# Mutating a minibinder against NusA

The target is the probable transcription termination protein NusA from a Candidatus Aenigmatarchaeota archaeon.

Target sequence: MTIRLNTEAIRIVALFEQITGVAVKDCITDNDSVYFLVEPKKLGLAIGKGGVTIKTLKKMLGREIKVFEYADTPQGLIKNLIPQAREIKINNDQAEIQVNFKDRAAVIGRGGKNINMVKEFLYRMFKIKDIRLR

Starting binder: HKLIQDFPTQKDAEEFLEALVKEIARGKGVKITQKAINEGLEKVRKAATYNEDGEYVVEYASIKAFIHYVLNN

The predicted pose of the binder on its target:
Amino acid sequence: MTIRLNTEAIRIVALFEQITGVAVKDCITDNDSVYFLVEPKKLGLAIGKGGVTIKTLKKMLGREIKVFEYADTPQGLIKNLIPQAREIKINNDQAEIQVNFKDRAAVIGRGGKNINMVKEFLYRMFKIKDIRLR
Amino acid sequence: HKLIQDFPTQKDAEEFLEALVKEIARGKGVKITQKAINEGLEKVRKAATYNEDGEYVVEYASIKAFIHYVLNN
């Protein structure tokens, strides 16, 4: 599968990998944040002891940074992106995700930023076209 | 998964790559040479392709190899 990145995203990925030593599967950006999917079981290395590595990257990029583990199934990736997910049903290109009502606002995020990031990663990785919170 | 980037021209790609490796070298405190940069760019040229729109296409793996080469040579 081929993922096309723009110049800014390629620079950001290269910097991340050089500083963390952790391979990036995908990178999504918005105006104030950068979101990374990294190799499984490498999240601790990417963050660094006491969060120092991520703090260095935040300073270099001037943006908030969120790092998530890649998973090779849609269910696994959803659980990594949405820890609050309780039940996950995948039907063709659709995902239904159960979250407690108290958690819905956090899963959606301000202005839908979080759920939009989740939708974008799931489409790019697994061609999931529709996500419903239940 | 294969990460790629389409550049408008070869010149744009090489200016980007040179700027990127200089930024990384500065951050790491590693000295690099223009000779190593030029040699690294020749290796990228051999791996690059052009898409149907005439854009210069570079795989991220080639970008990683370029950075590694310049920082170590």

All structures and binding outcomes here are computed predictions, not measurements.

## K28N+Y60V

With K28N+Y60V, predicted affinity worsens sharply. The binder's Tyr60, in helix 3, lies against the target's Ile10, Val13 and Ala14 and hydrogen bonds to Glu17; valine only grazes this surface. In binder helix 1, Asn28 retains little of lysine's contact with target Gln18. Either loss could contribute.

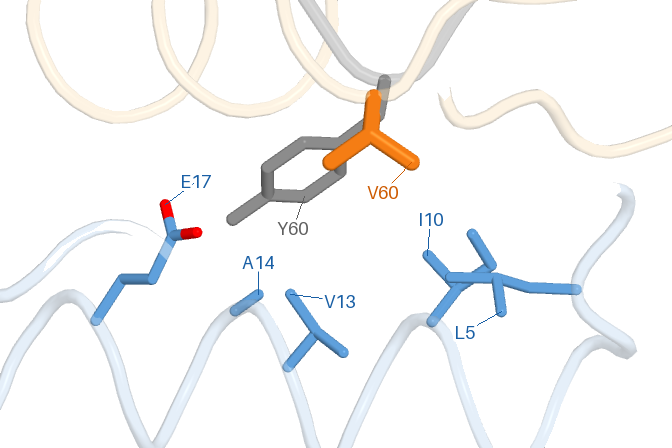
Y60V, with the old side chain gray, the new one orange, and target Leu5, Ile10, Val13, Ala14 and Glu17 blue. The close-ups each come from a single predicted structure, whose polar contacts are dashed; some don't hold up in repeat predictions, and the text doesn't count them.

## I67L

Calculations indicate that I67L disfavors complex formation. Ile67, in binder helix 3, rests against target Gln18, whereas leucine only brushes Gln18 and Ala14. The two side chains are the same size, so the position of the branch probably matters.

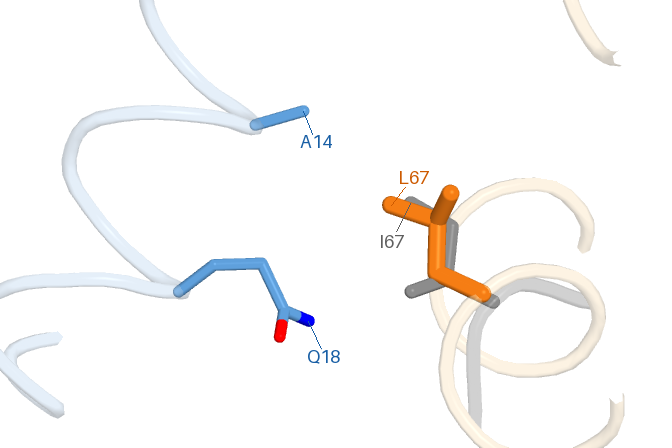
I67L beside target Ala14 and Gln18.

## Y69F

The Y69F design keeps about the predicted binding strength of the parent sequence, the best design so far. Neither ring at this helix 3 position makes lasting contact with the target, which may explain why the hydroxyl is dispensable. The mutation is not carried forward.

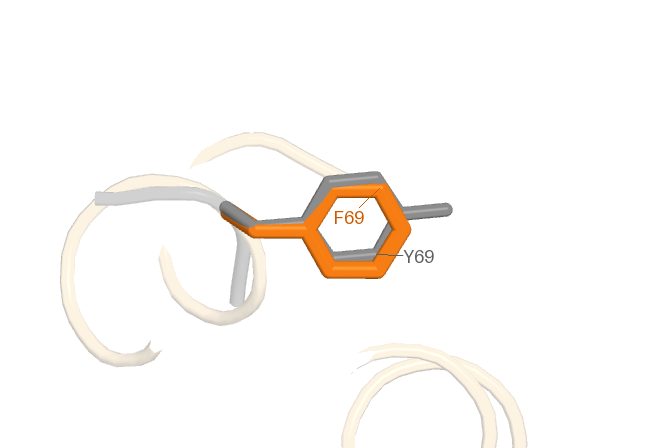
Y69F, with no target residue near enough to draw.

## D6Q

D6Q likely leaves the binder on par with the parent sequence. Asp6, in binder strand 1, forms a salt bridge with target Arg4. Glutamine offers a neutral hydrogen bond instead, apparently an adequate substitute. Asp6 stays.

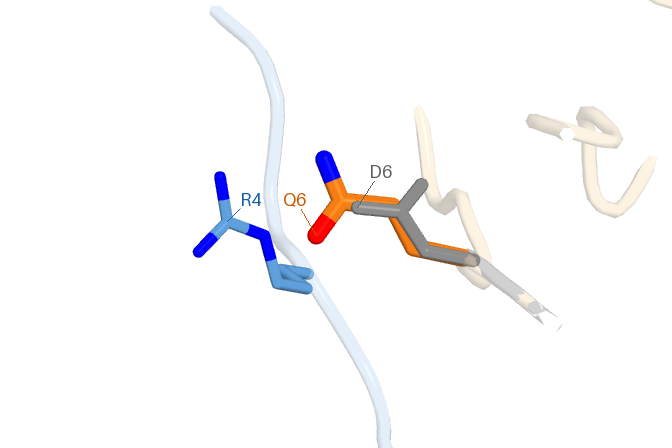
D6Q beside target Arg4.

## I67R

Compared with the parent sequence, I67R is predicted to reduce affinity greatly. Arginine still lies against target Gln18 and adds hydrogen bonds to it and to the Ala14 backbone, so the contacts alone do not explain the loss. Desolvating and immobilizing a long, charged side chain may cost more than these bonds return.

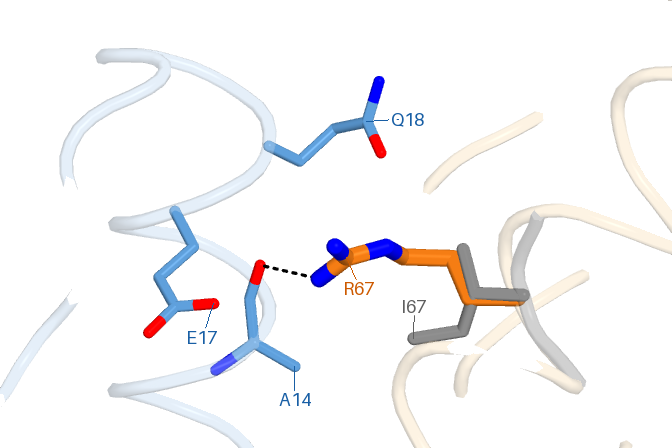
I67R with target Ala14, Glu17 and Gln18.

## I24T

The I24T design's engagement with the target likely fades markedly. Ile24, in binder helix 1, spans target Leu15 and Gln18; threonine reaches only Gln18. Although the binder's Leu20 picks up contact with Leu15, a smaller, polar residue seems ill suited to this partly hydrophobic site.

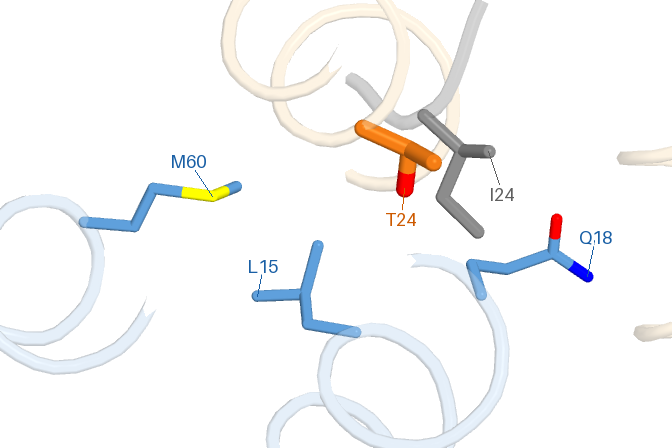
I24T with target Leu15, Gln18 and Met60.

## H1N+E23S

For H1N+E23S, computed affinity is far worse. At the binder's N-terminus, Asn1 keeps histidine's contacts with target Met1 and Ile3 but loses Tyr70 and Met125. In helix 1, Ser23 gives up glutamate's salt bridge to target Arg11 and its contact with Leu15. The lost charge pair is a plausible cause, but neither mutation is tested alone.

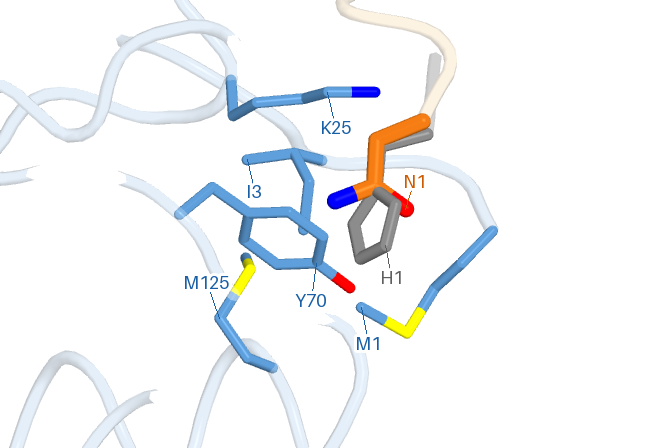
H1N with target Met1, Ile3, Lys25, Tyr70 and Met125.

## I67A

According to the calculations, I67A disfavors binding. Alanine scarcely reaches target Gln18, and the binder's Lys28 shifts from that residue to Ile19. Together with the leucine and arginine results, this suggests that isoleucine's particular shape suits the position.

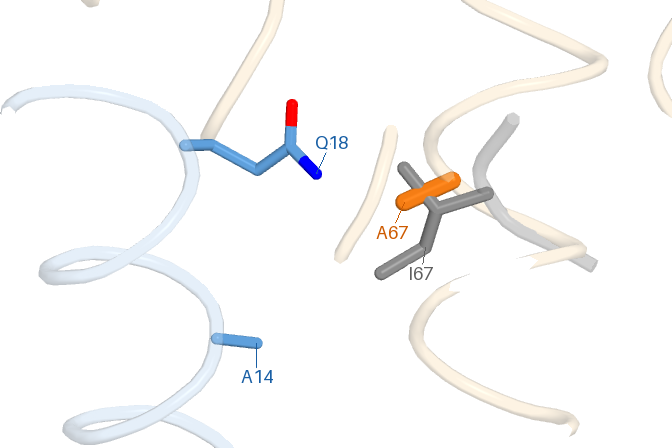
I67A beside target Ala14 and Gln18.

## Y60F

With Y60F, the modelled interaction gains strength, and this design becomes the parent sequence. Phenylalanine keeps the ring's contacts with target Ile10, Val13, Ala14 and Glu17 while giving up the hydrogen bond to Glu17. The ring appears to be what this largely nonpolar patch needs; the hydroxyl's bond may not repay the cost of removing its water.

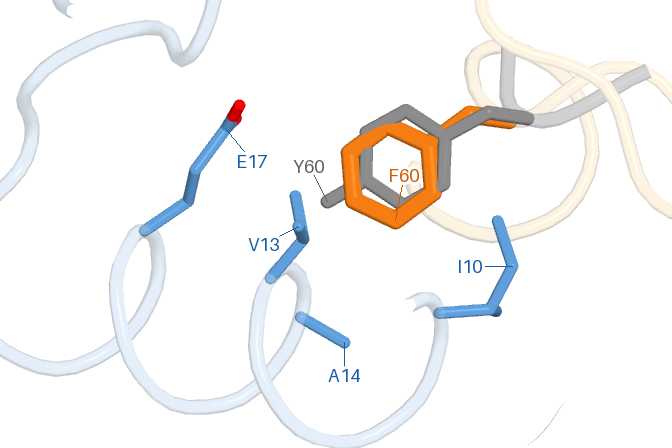
Y60F against target Ile10, Val13, Ala14 and Glu17.

## K2E+L20V

K2E+L20V likely makes a much poorer binder than the parent sequence. Binder residue 2 hydrogen bonds to target Met1 and Ile3 from backbone to backbone, and these bonds survive the charge reversal. In helix 1, Val20 keeps leucine's contact with target Arg11 but loses Ala14. Shorter reach may be responsible, though a charge effect cannot be excluded.

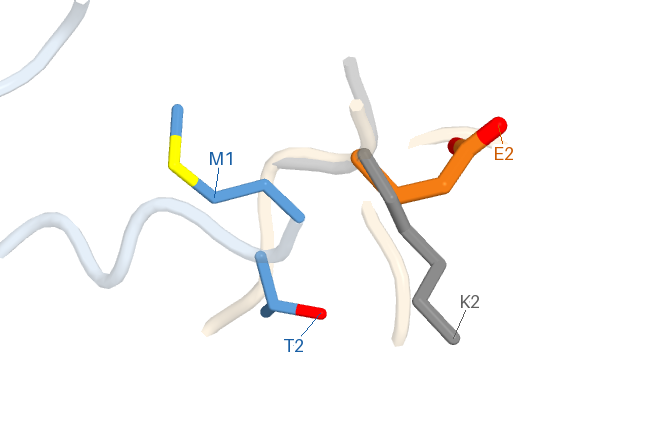
K2E beside target Met1 and Thr2.

## H1S+G27L

H1S+G27L is predicted to enhance affinity, and both mutations are carried forward. Ser1 trades histidine's contacts with target Met1, Tyr70 and Met125 for a hydrogen bond to the Lys25 backbone. In binder helix 1, Leu27 reaches target Met60, where glycine has no lasting contact. The added hydrophobic surface, the new bond or both could account for the gain.

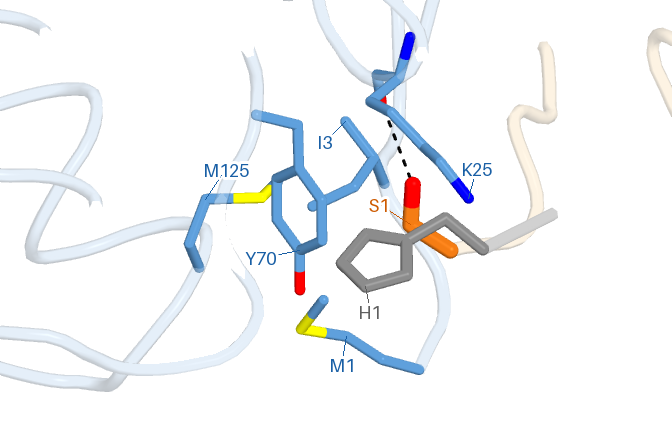
H1S with target Met1, Ile3, Lys25, Tyr70 and Met125.

## Q5V

With Q5V, engagement with the target likely intensifies. Gln5, in binder strand 1, touches target Asn6, Thr7 and Ile10 and hydrogen bonds to Thr7. Valine loses that bond and the Asn6 contact but stays against Thr7 and Ile10, and the binder's Phe7 now meets Thr7 too. A β-branched, nonpolar residue probably suits both the strand and its neighbors. Val5 joins the parent sequence.

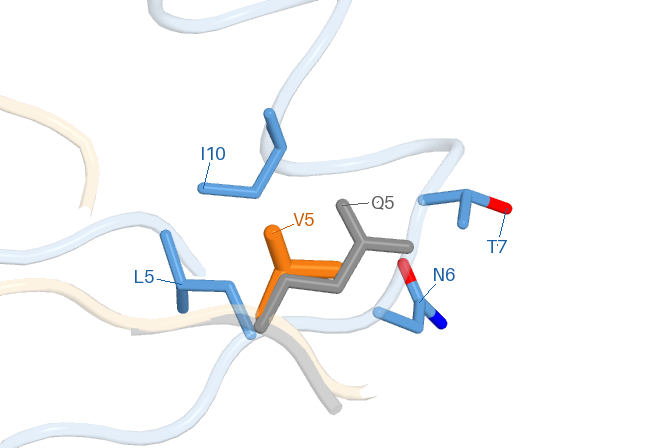
Q5V with target Leu5, Asn6, Thr7 and Ile10.

## F16W

After F16W, predicted affinity is roughly maintained. Both rings extend from binder helix 1 to target Thr7, Ile10 and Arg11. The larger one finds no new partner, and the binder's Leu20 loses its contact with Arg11. Phe16 is retained.

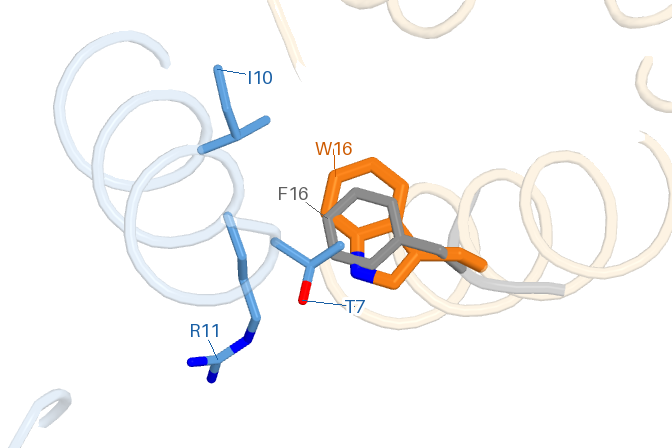
F16W against target Thr7, Ile10 and Arg11.

## D6E

Calculations indicate that D6E is about neutral toward complex formation. Glutamate preserves the salt bridge with target Arg4, although it packs less closely against that side chain. The flexible arginine can presumably accommodate either length of acid. The parent sequence keeps Asp6.

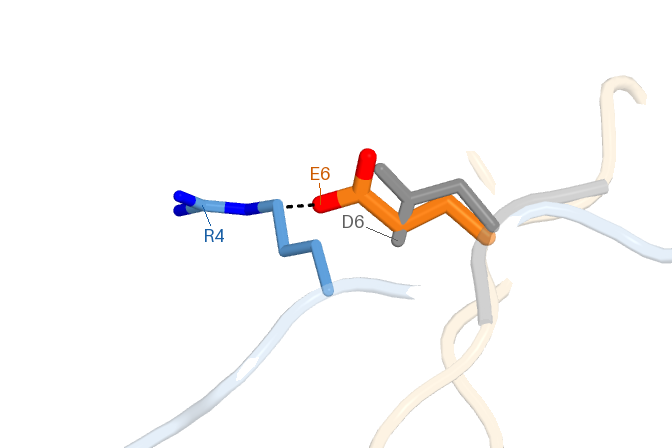
D6E beside target Arg4.

## L3A

The L3A design loses much of the parent sequence's predicted binding strength. Leu3, in binder strand 1, nestles against target Ile3 and Leu5; alanine meets only Leu5. The binder's Ser1, Val5 and Phe60 also lose contacts with target Lys25, Thr7 and Glu17, respectively, suggesting that leucine helps seat the wider interface.

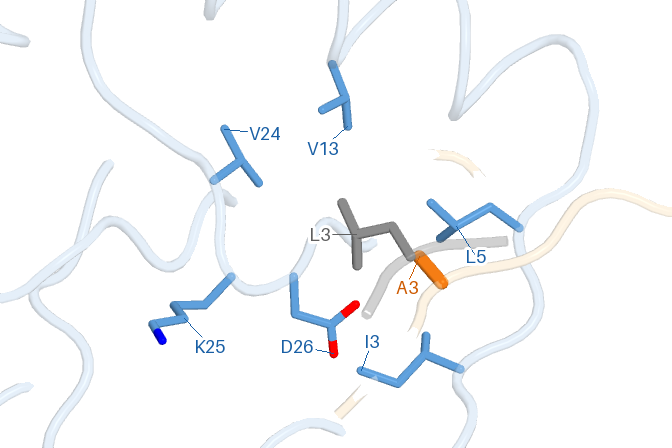
L3A with target Ile3, Leu5, Val13, Val24, Lys25 and Asp26.

## L3N+F60L

L3N+F60L likely gives a far poorer binder. Polar Asn3 loses contact with target Ile3, as alanine does. Leu60 keeps target Ile10 but gives up the ring's contacts with Val13, Ala14 and Glu17. Both mutations thin the hydrophobic packing, and their shares of the loss cannot be separated.

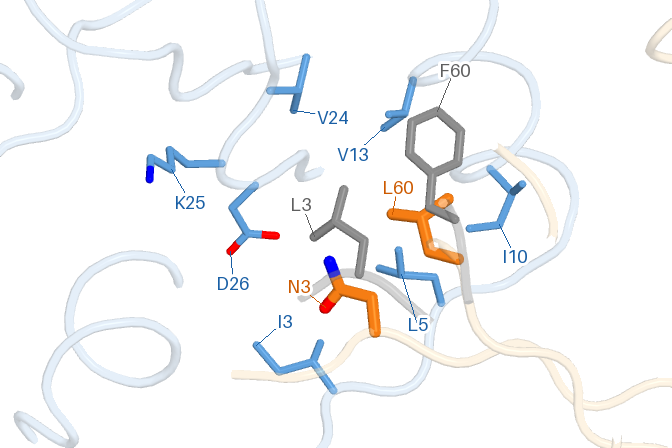
L3N+F60L with target Ile3, Leu5, Ile10, Val13, Val24, Lys25 and Asp26.

## D6S+L20G

Relative to the parent sequence, D6S+L20G is predicted to reduce affinity. Ser6 replaces the salt bridge to target Arg4 with a hydrogen bond, while the binder's Glu55 takes up the charge pairing. Gly20 loses leucine's contacts with target Arg11 and Ala14 and may destabilize helix 1. The tolerance of position 6 in other designs points toward L20G, without isolating it.

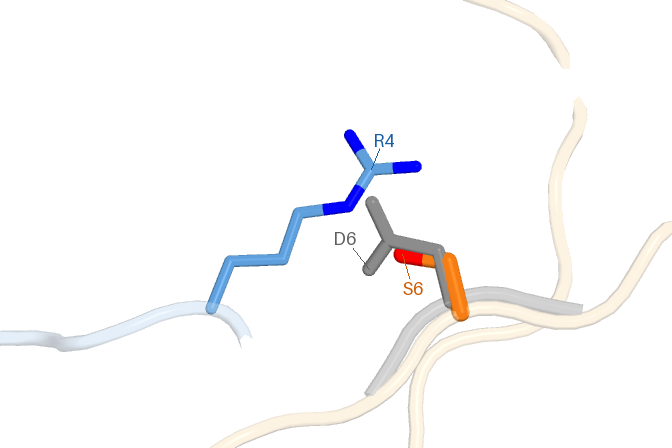
D6S beside target Arg4.

## What NusA asks of a binder

The best design is H1S+Q5V+G27L+Y60F, predicted to bind far better than the starting binder.

Final sequence: SKLIVDFPTQKDAEEFLEALVKEIARLKGVKITQKAINEGLEKVRKAATYNEDGEYVVEFASIKAFIHYVLNN

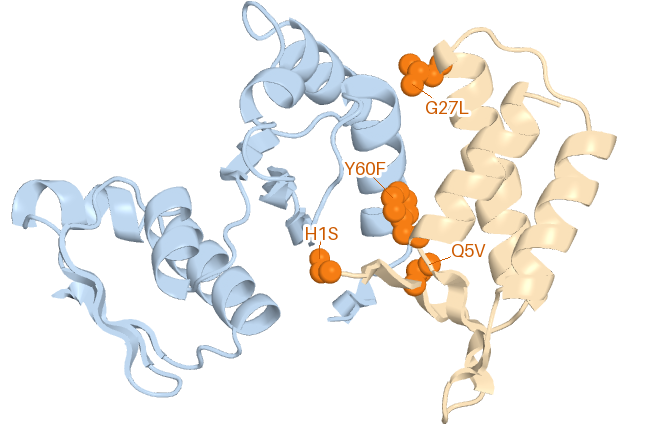
The final complex, with the target pale blue, the binder pale orange and the side chains of H1S+Q5V+G27L+Y60F as orange spheres.

The predictions favor a binder whose first strand pairs with the target's N-terminal strand through the backbone of binder residues 2 and 4. Nonpolar side chains support this pairing: Leu3 against target Ile3 and Leu5, and Val5 against target Thr7 and Ile10.

Along the target helix, they favor phenylalanine at binder position 60, covering target Ile10, Val13 and Ala14, with an aromatic ring at binder position 16, leucine at 20 and isoleucine at 24. The binder's Leu27, favored jointly with Ser1, extends this surface to target Ile19 and Met60. Isoleucine is the best residue tried at binder position 67, although it has no lasting target contact in the final complex.

The binder's Asp6, Glu23 and Lys64 pair with target Arg4, Arg11 and Glu17, respectively, and position 6 also accepts glutamate or glutamine. The predictions argue against shrinking the hydrophobic side chains at positions 3 and 24, and probably at 20 and 60, where the evidence comes from paired mutations. They also caution against trading a good nonpolar fit for extra hydrogen bonds.